A tyrosine on a helix of the target, a Fido domain-containing protein, stood out at this site, cradled by the light-chain loops of an antibody Fv. The heavy chain covered a largely aromatic patch and reached the target's C-terminus.

Target sequence: MRTKRMTVKEVEYVAFSFAQKLMTYDEPIPEFGTRFPNILESCIDTPFMQFNRKDLYRGLIGKASALFYFMIKNHPFQNGNKRIAVMTVLYLFHKNGKWIKMSNEDLYNFAKGIARSKPTSREKIIIQIQRTLKKYTIDLKDT

Starting Fv: VH: QITLKESGPTLVKPTQTLTLTCTFSGFRRIEFGSGLSWIRQPPGKALEWLASISRDGDARYNPSLKSRLTVTKDTSKNQVVLTMTNMDPVDTATYYCARERLFTLYYWGQGTLVTVSS VL: DIQMTQSPSSLSTSVGDRVTITCRASQDIFMALAWYQQKPGKAPKLLIYDAGRLRSGVASRFSGSGSGTDFTFTISSLQPEDVATYFCQQGRIPYLTFGQGTKLEIK

This is the structural model for those sequences.
Amino acid sequence: MRTKRMTVKEVEYVAFSFAQKLMTYDEPIPEFGTRFPNILESCIDTPFMQFNRKDLYRGLIGKASALFYFMIKNHPFQNGNKRIAVMTVLYLFHKNGKWIKMSNEDLYNFAKGIARSKPTSREKIIIQIQRTLKKYTIDLKDT
Amino acid sequence: QITLKESGPTLVKPTQTLTLTCTFSGFRRIEFGSGLSWIRQPPGKALEWLASISRDGDARYNPSLKSRLTVTKDTSKNQVVLTMTNMDPVDTATYYCARERLFTLYYWGQGTLVTVSS
Amino acid sequence: DIQMTQSPSSLSTSVGDRVTITCRASQDIFMALAWYQQKPGKAPKLLIYDAGRLRSGVASRFSGSGSGTDFTFTISSLQPEDVATYFCQQGRIPYLTFGQGTKLEIK
Repeated sequence: MRTKRMTVKEVEYVAFSFAQKLMTYDEPIPEFGTRFPNILESCIDTPFMQFNRKDLYRGLIGKASALFYFMIKNHPFQNGNKRIAVMTVLYLFHKNGKWIKMSNEDLYNFAKGIARSKPTSREKIIIQIQRTLKKYTIDLKDT
Repeated sequence: QITLKESGPTLVKPTQTLTLTCTFSGFRRIEFGSGLSWIRQPPGKALEWLASISRDGDARYNPSLKSRLTVTKDTSKNQVVLTMTNMDPVDTATYYCARERLFTLYYWGQGTLVTVSS
Repeated sequence: DIQMTQSPSSLSTSVGDRVTITCRASQDIFMALAWYQQKPGKAPKLLIYDAGRLRSGVASRFSGSGSGTDFTFTISSLQPEDVATYFCQQGRIPYLTFGQGTKLEIK
């Protein structure tokens, strides 16, 4: 019913079990201890925050889109932020019974486009991410 | 509904090469982060992972058996093919294909028993 | 190579009892552990992934816990249909290994 959230331990799991091993076409992912912990915690927690007792980002799509944006733009890691963001969103979808029917290349190119966006476009870019994720979301039972 | 079906010979002689085919349906393509895997189980014994192949064709093999195994895919036919060389009676087992996602096996075929004897 | 050791090898208990099966990895696997149920003559069925996450459609009496090297699988109240062999499986490294299995029977 409620969207299941990510934890710091799960992001570590995702980075070193999935991003590092399934997305091997770039620089090695730095050791987890070299991350910026306060930035990472903010990226993970903000999508699940409430304001005036209402979700700041609604549903799986809203939360995952914000998470994707923050992990790419706020650089919680010294390197590998795009790859870790892709796999973290996929894992969040998986935890919530969903998947994303996009190729590896398409997902990574999407992340690169977000990385190049201007910080002043944040809300517009998050809405664009929501539209993309909504278009490609499928039920896990169907894949 | 996702289905997987193993097909191939049920009896092979020692030293021969086994070729098994996994035909899958109920999903249109292998998505990123997923693949198809081969697992075997000798009668009354533990499961043993053999190989996996990803959407992009990258194969992974059990290190103890790697020299005997080849896995390939034909995306136009929704098929994955396992080849295992130099079969021996100890290789007698039920062979399963399964859908792997994030190194976990979510859907399994019914399996096919392969007996290796003279 | 990561070895997975289950205990006990077999277990006989009564309907309604709490069942506990353990799995130990030879090295740290974080949360990369799955639990499978295999009934006689059938293919295995995934019950739990990522150490403690219940697969959709699996009964809530099944649970898993642990991280690192020590993992526990629990059936809170054993039902007759739970007679099966249970396997753990690690996915921490790109080649998978299974525990030897635990055969569960009803007294």

Every structure and binding outcome here was predicted by computer, and none was measured. Binder residues are marked VH or VL, unmarked residues belong to the target, and numbering runs sequentially along each chain. Each trial mutated the incumbent, the best design so far, and its mutations were kept only if the variant did better.

Trial 1 combined VH R101L with VL R92Y. VH R101 lay against H94, W99 and L140 and hydrogen-bonded to the T143 backbone, while VL R92 hydrogen-bonded to F16, S17 and K21. The variant was predicted to lose much of its affinity. It had no reliable pose, so neither mutation could be singled out.

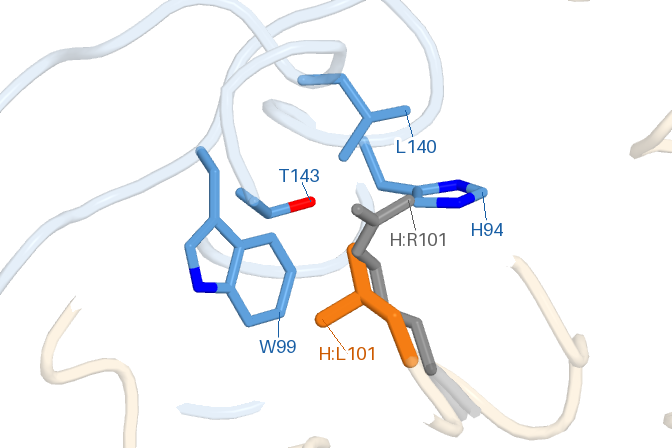
VH R101L is shown near H94, W99, L140 and T143, with the old side chain gray, the new one orange and target residues blue. In every panel, a dashed line is a polar contact in that particular model; some don't hold up in repeat predictions, and the text doesn't count them.

Trial 2 made VL F30D and VL S56G. VL F30 rested on E12 and Y13, and VL S56 had no lasting contact. The variant showed sharply reduced binding in the model. Its placement was uncertain, but exchanging a ring for a carboxylate beside E12 plausibly replaced packing with repulsion.

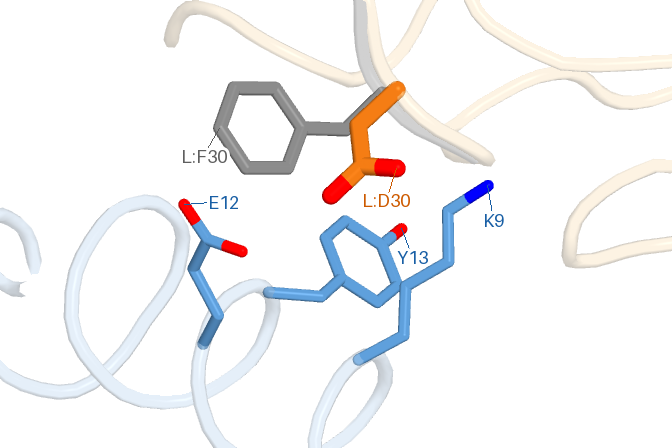
VL F30D is shown near K9, E12 and Y13, with the variant laid onto the earlier pose.

Trial 3 paired VH R99L with VL D50L. VH R99 hydrogen-bonded to T143, and VL D50 to Y13 and Y91. In silico, affinity declined steeply relative to the incumbent. No dependable pose emerged. A leucine side chain cannot form hydrogen bonds, so either mutation could have been costly.

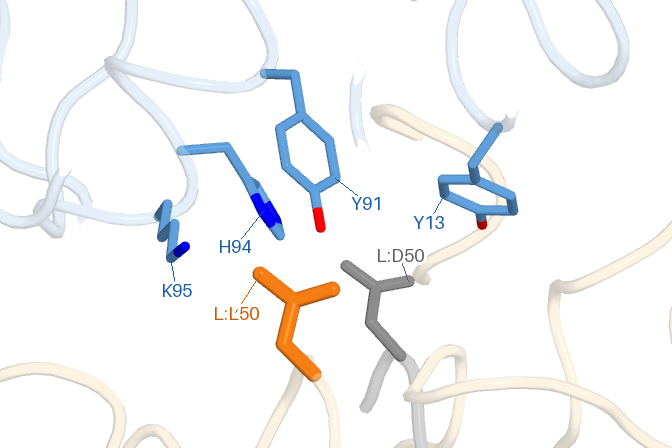
VL D50L is shown with Y13, Y91, H94 and K95.

Trial 4 joined VH R29K, at a position without steady contact, to VL D50R, at the partner of Y13 and Y91. For predicted binding, this was a long step backward. The geometry was unresolved, but suspicion fell on VL D50R, which exchanged a short acceptor, suited to tyrosine hydroxyls, for a long cationic donor.

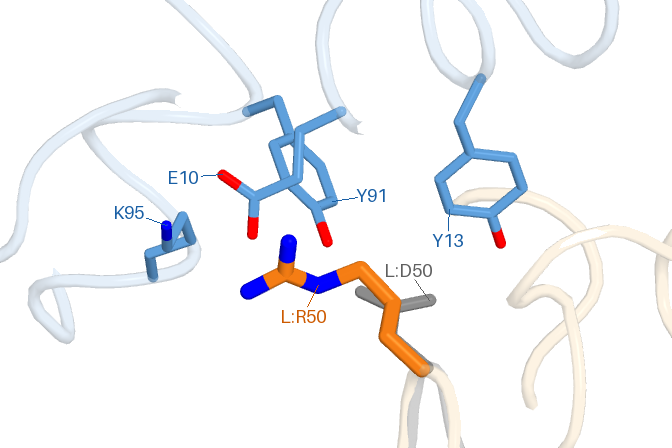
VL D50R is shown near E10, Y13, Y91 and K95, with the variant laid onto the earlier pose.

Trial 5 made VH R101L and VL M31F. The arginine spanned H94, W99, L140 and T143, and the methionine lay along K9, E10 and Y13. The pair produced far weaker computed binding. No trustworthy pose explained this, although VH R101L was shared with trial 1.

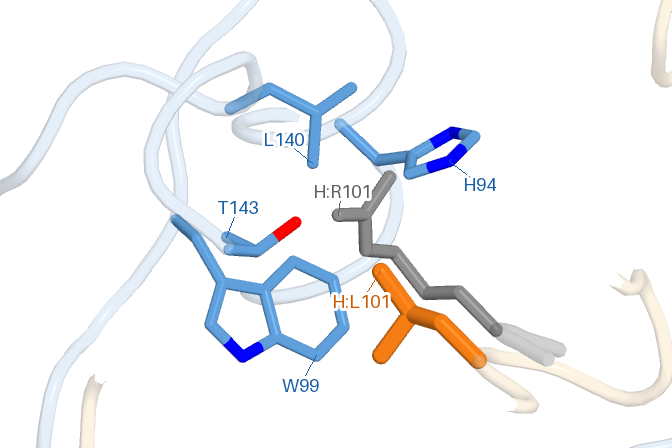
VH R101L is shown beside H94, W99, L140 and T143.

Trial 6 altered the same contacts with VH R101I and VL M31F. Following these mutations, the modelled complex showed severely impaired binding. The pose was again unsettled. Isoleucine, like leucine, lacks arginine's reach and polar tip, which may have mattered.

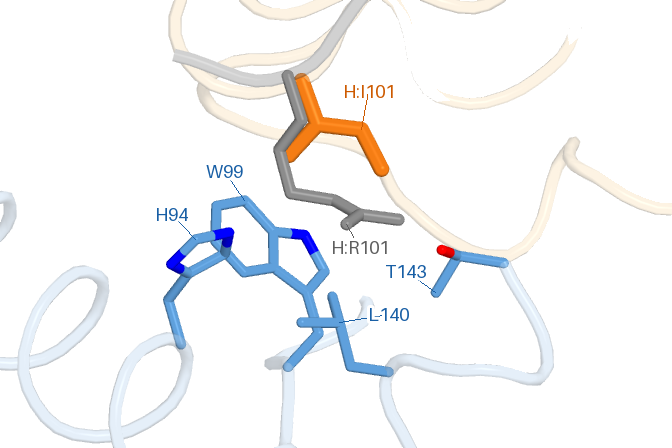
VH R101I is shown beside H94, W99, L140 and T143.

Trial 7 combined VL F30Y with VL A32G. The phenylalanine touched E12 and Y13, and the alanine touched Y13. The variant was predicted to gain affinity and became the incumbent. VL Y30 kept its neighbours and added F16, while VL G32 only grazed Y13. Elsewhere, VH R101 gained a hydrogen bond to H94 and VH R99 lost one to T143. Removing the methyl group may have let the loop settle against the helix, but neither mutation was tested alone.

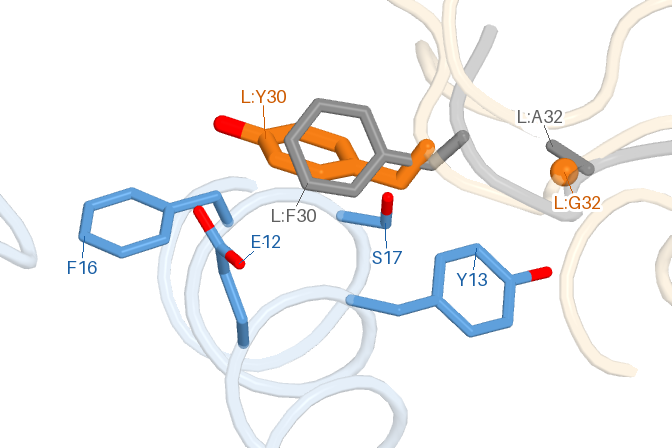
VL F30Y and VL A32G are shown with E12, Y13, F16 and S17.

Trial 8 made VH L102I and VL R53S. The leucine nestled among F18, H94 and W99, while the arginine leaned on K95, close to that positive charge and to K4. The variant showed greatly reduced predicted binding. It could not be placed reliably. Isoleucine branches nearer the backbone and perhaps fitted the aromatic patch poorly, though losing the arginine could also have hurt.

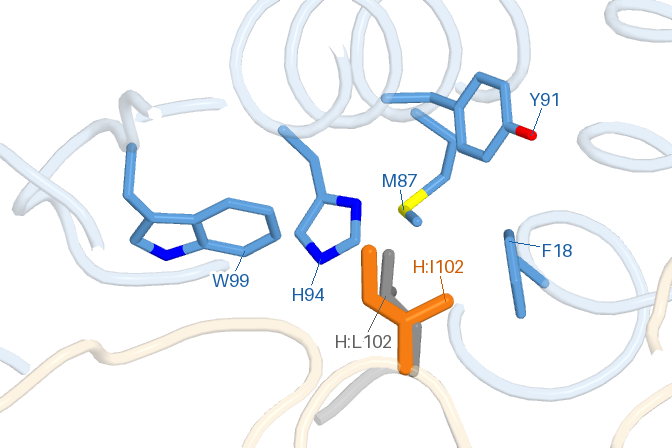
VH L102I is shown among F18, M87, Y91, H94 and W99.

Trial 9 paired VH F103K with the reversion VL Y30F. VH F103 contacted F18, K21 and L22, and VL Y30 contacted E12, Y13 and F16. Computed affinity fell far below the incumbent's. VL F30 kept the same partners. VH K103 retained F18 and hydrogen-bonded to the S17 backbone but left K21 and L22, so putting a charge on a largely hydrophobic surface seemed the likelier cause.

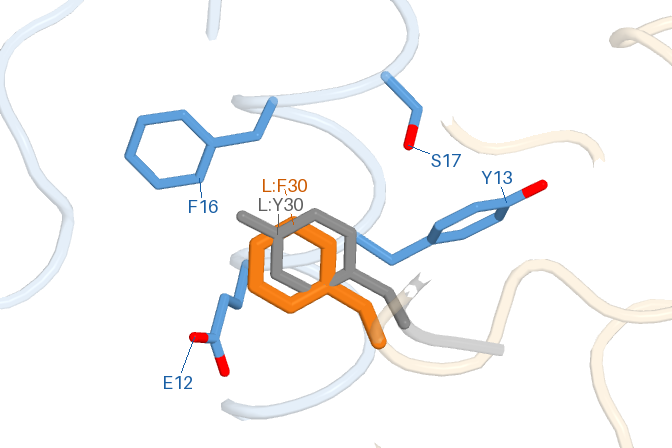
VL Y30F is shown with E12, Y13, F16 and S17.

Trial 10 made VH E31L and VL M31N. The glutamate touched K101 and M102, and the methionine K9, E10 and Y13. In terms of modelled binding, this was a large setback. VH L31 met W99, K101 and T143, whereas VL N31 held only Y13. The short polar amide probably covered too little of the helix, although the VH mutation may have contributed.

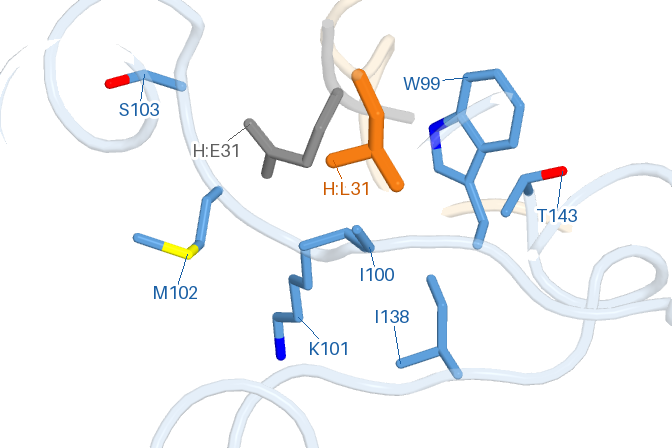
VH E31L is shown near W99, K101, M102 and T143.

Trial 11 combined VL D50Y with VL R92I. The aspartate hydrogen-bonded to Y13 and Y91, while the arginine bonded to the F16 backbone and touched S17. The result was much weaker predicted binding. The pose shifted, with VL I92 against Y13 and VL Y50 against Y13, Y91, H94 and K95. The bonds to the target tyrosines vanished, and H94 hydrogen-bonded to VL Y50 instead of VH R101. Added bulk apparently could not replace a well-matched polar network.

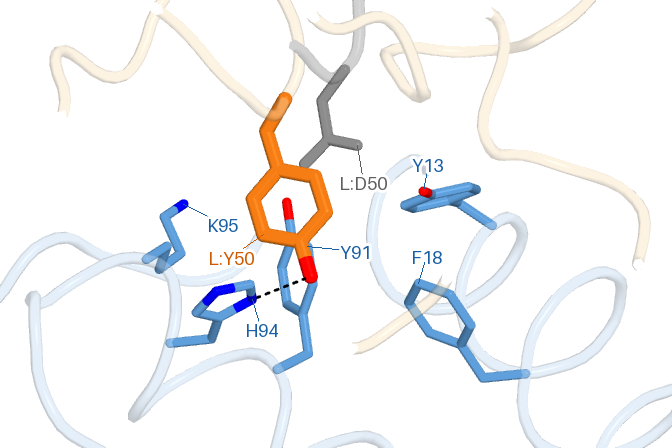
VL D50Y is shown among Y13, F18, Y91, H94 and K95.

Trial 12 made VH Y106D and VL R53S. The tyrosine only brushed H94, and the arginine lay against K95. Afterwards, the complex showed markedly impaired binding in the model. Neither new residue held a contact, and VH R101 lost its bond to H94. Any relief of repulsion from K4 and K95 was seemingly outweighed by these losses.

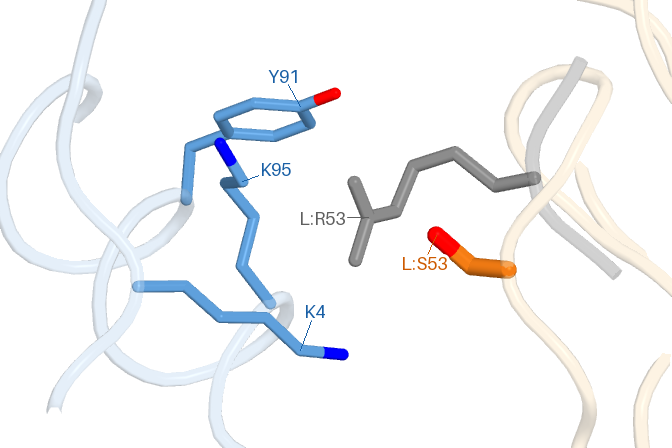
VL R53S is shown with K4, Y91 and K95.

Trial 13 paired VH R101Y with VL M31Y. The arginine hydrogen-bonded to H94, rested on W99 and L140 and formed a salt bridge with D142, while the methionine covered K9, E10 and Y13. A large loss of affinity was predicted. VH Y101 kept the packing without the polar links, VL Y31 touched only E10, and VL D50 lost its bond to Y13. Damage on either chain could have been responsible.

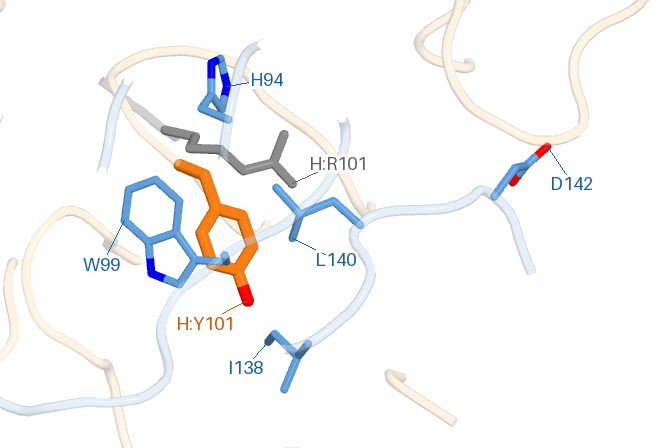
VH R101Y is shown with H94, W99, I138, L140 and D142.

Trial 14 made VH R101L, at that same arginine, and VL Y30N, at the ring over E12, Y13 and F16. The variant showed strongly reduced computed binding. VH L101 retained only W99, and VL N30 only Y13. Both side chains were probably too small to span their predecessors' partners.

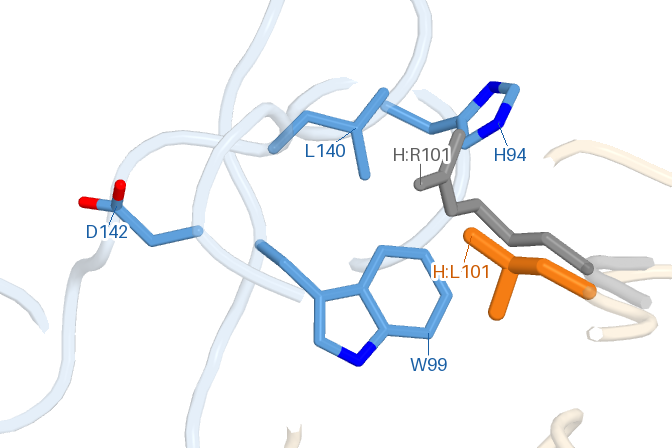
VH R101L is shown with H94, W99, L140 and D142.

Trial 15 combined VL M31F with VL R92Y. The methionine lay along K9, E10 and Y13, and the arginine engaged F16 and S17 near the like-charged K21. In silico, affinity improved, and the variant became the incumbent. VL F31 kept the methionine's partners. VL Y92 covered Y13, F16 and S17, with a backbone hydrogen bond to S17, and VL I93 gained contact with K21. Broader aromatic packing and less repulsion were plausible reasons, with the credit unresolved. Both mutations had earlier fared badly alongside replacements of VH R101, which now looked the likely cause of those losses.

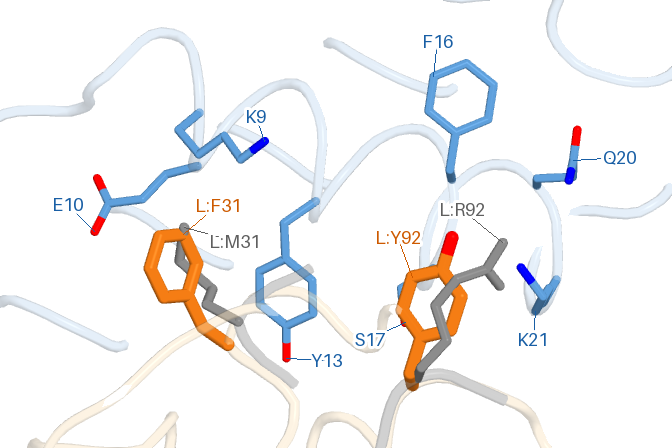
VL R92Y and VL M31F are shown with K9, E10, Y13, F16, S17 and K21.

Trial 16 made VH E31I and VL P94L. The glutamate by then had no stable contact, and the proline touched K21. For predicted binding, this was a major step backward. VH I31 scarcely reached W99, and VL L94 still met K21. Despite some new contacts nearby, VH G33 lost its bond to W99 and VH R55 let go of W99 and I100, suggesting an unfavorable rearrangement of the VH loops.

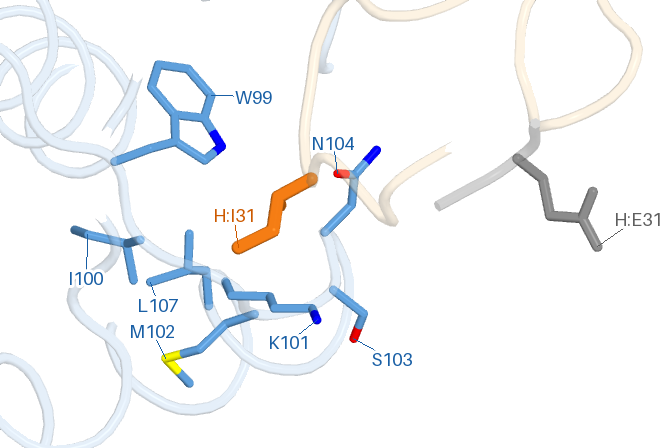
VH E31I is shown near W99, I100, K101 and M102, with the old binder laid onto the new pose.

Trial 17 paired VH S34I with VL P94L. The serine hydrogen-bonded to T143, and the proline touched K21. The pair produced far weaker modelled binding. VH I34 made no lasting contact, the bonds around T143 were reshuffled, and VL L94 stayed on K21. The lost hydroxyl may have mattered, as may proline's restraint on its loop, which was missing in trial 16 too.

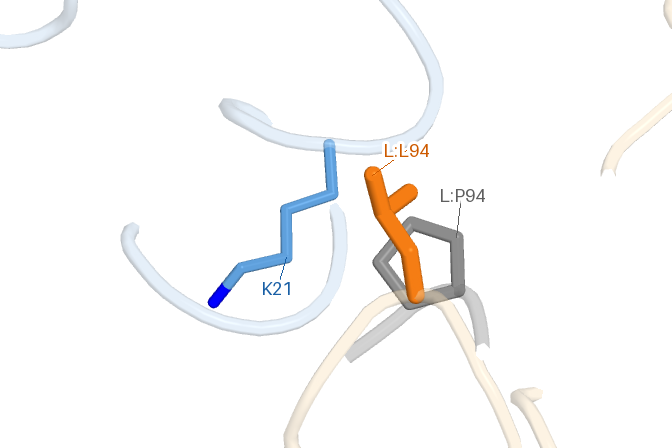
VL P94L is shown beside K21.

The best design was therefore that of trial 15, carrying VL F30Y, VL M31F, VL A32G and VL R92Y, and it was predicted to bind far better than the start.

Final Fv: VH: QITLKESGPTLVKPTQTLTLTCTFSGFRRIEFGSGLSWIRQPPGKALEWLASISRDGDARYNPSLKSRLTVTKDTSKNQVVLTMTNMDPVDTATYYCARERLFTLYYWGQGTLVTVSS VL: DIQMTQSPSSLSTSVGDRVTITCRASQDIYFGLAWYQQKPGKAPKLLIYDAGRLRSGVASRFSGSGSGTDFTFTISSLQPEDVATYFCQQGYIPYLTFGQGTKLEIK

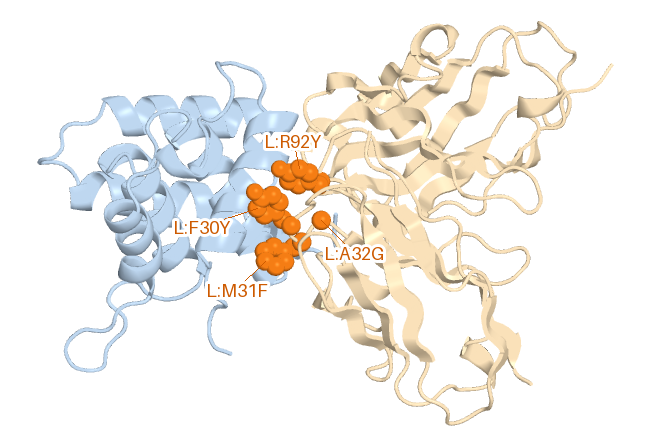
The whole final complex is shown with the target pale blue, the binder pale orange and the side chains that differ from the start as orange spheres.

The predictions favored aromatic cover for the helix around Y13: tyrosine at VL 30 and VL 92 and phenylalanine at VL 31, accompanied by glycine at VL 32. They favored keeping two polar anchors, aspartate at VL 50 for Y13 and Y91, and arginine at VH 101, whose long chain and polar tip suited W99, L140, H94 and the C-terminus. Between these, they preferred leucine at VH 102 and phenylalanine at VH 103 on the hydrophobic surface around F18.

Because mutations always came in pairs, each preference remained an inference, especially those for retaining VH S34, VL R53 and VL P94. On that evidence, the changes to avoid were hydrophobic or aromatic replacements of the polar anchors, charge reversal at VL 50, short polar side chains at VL 30 and VL 31, and a charge against F18 and L22.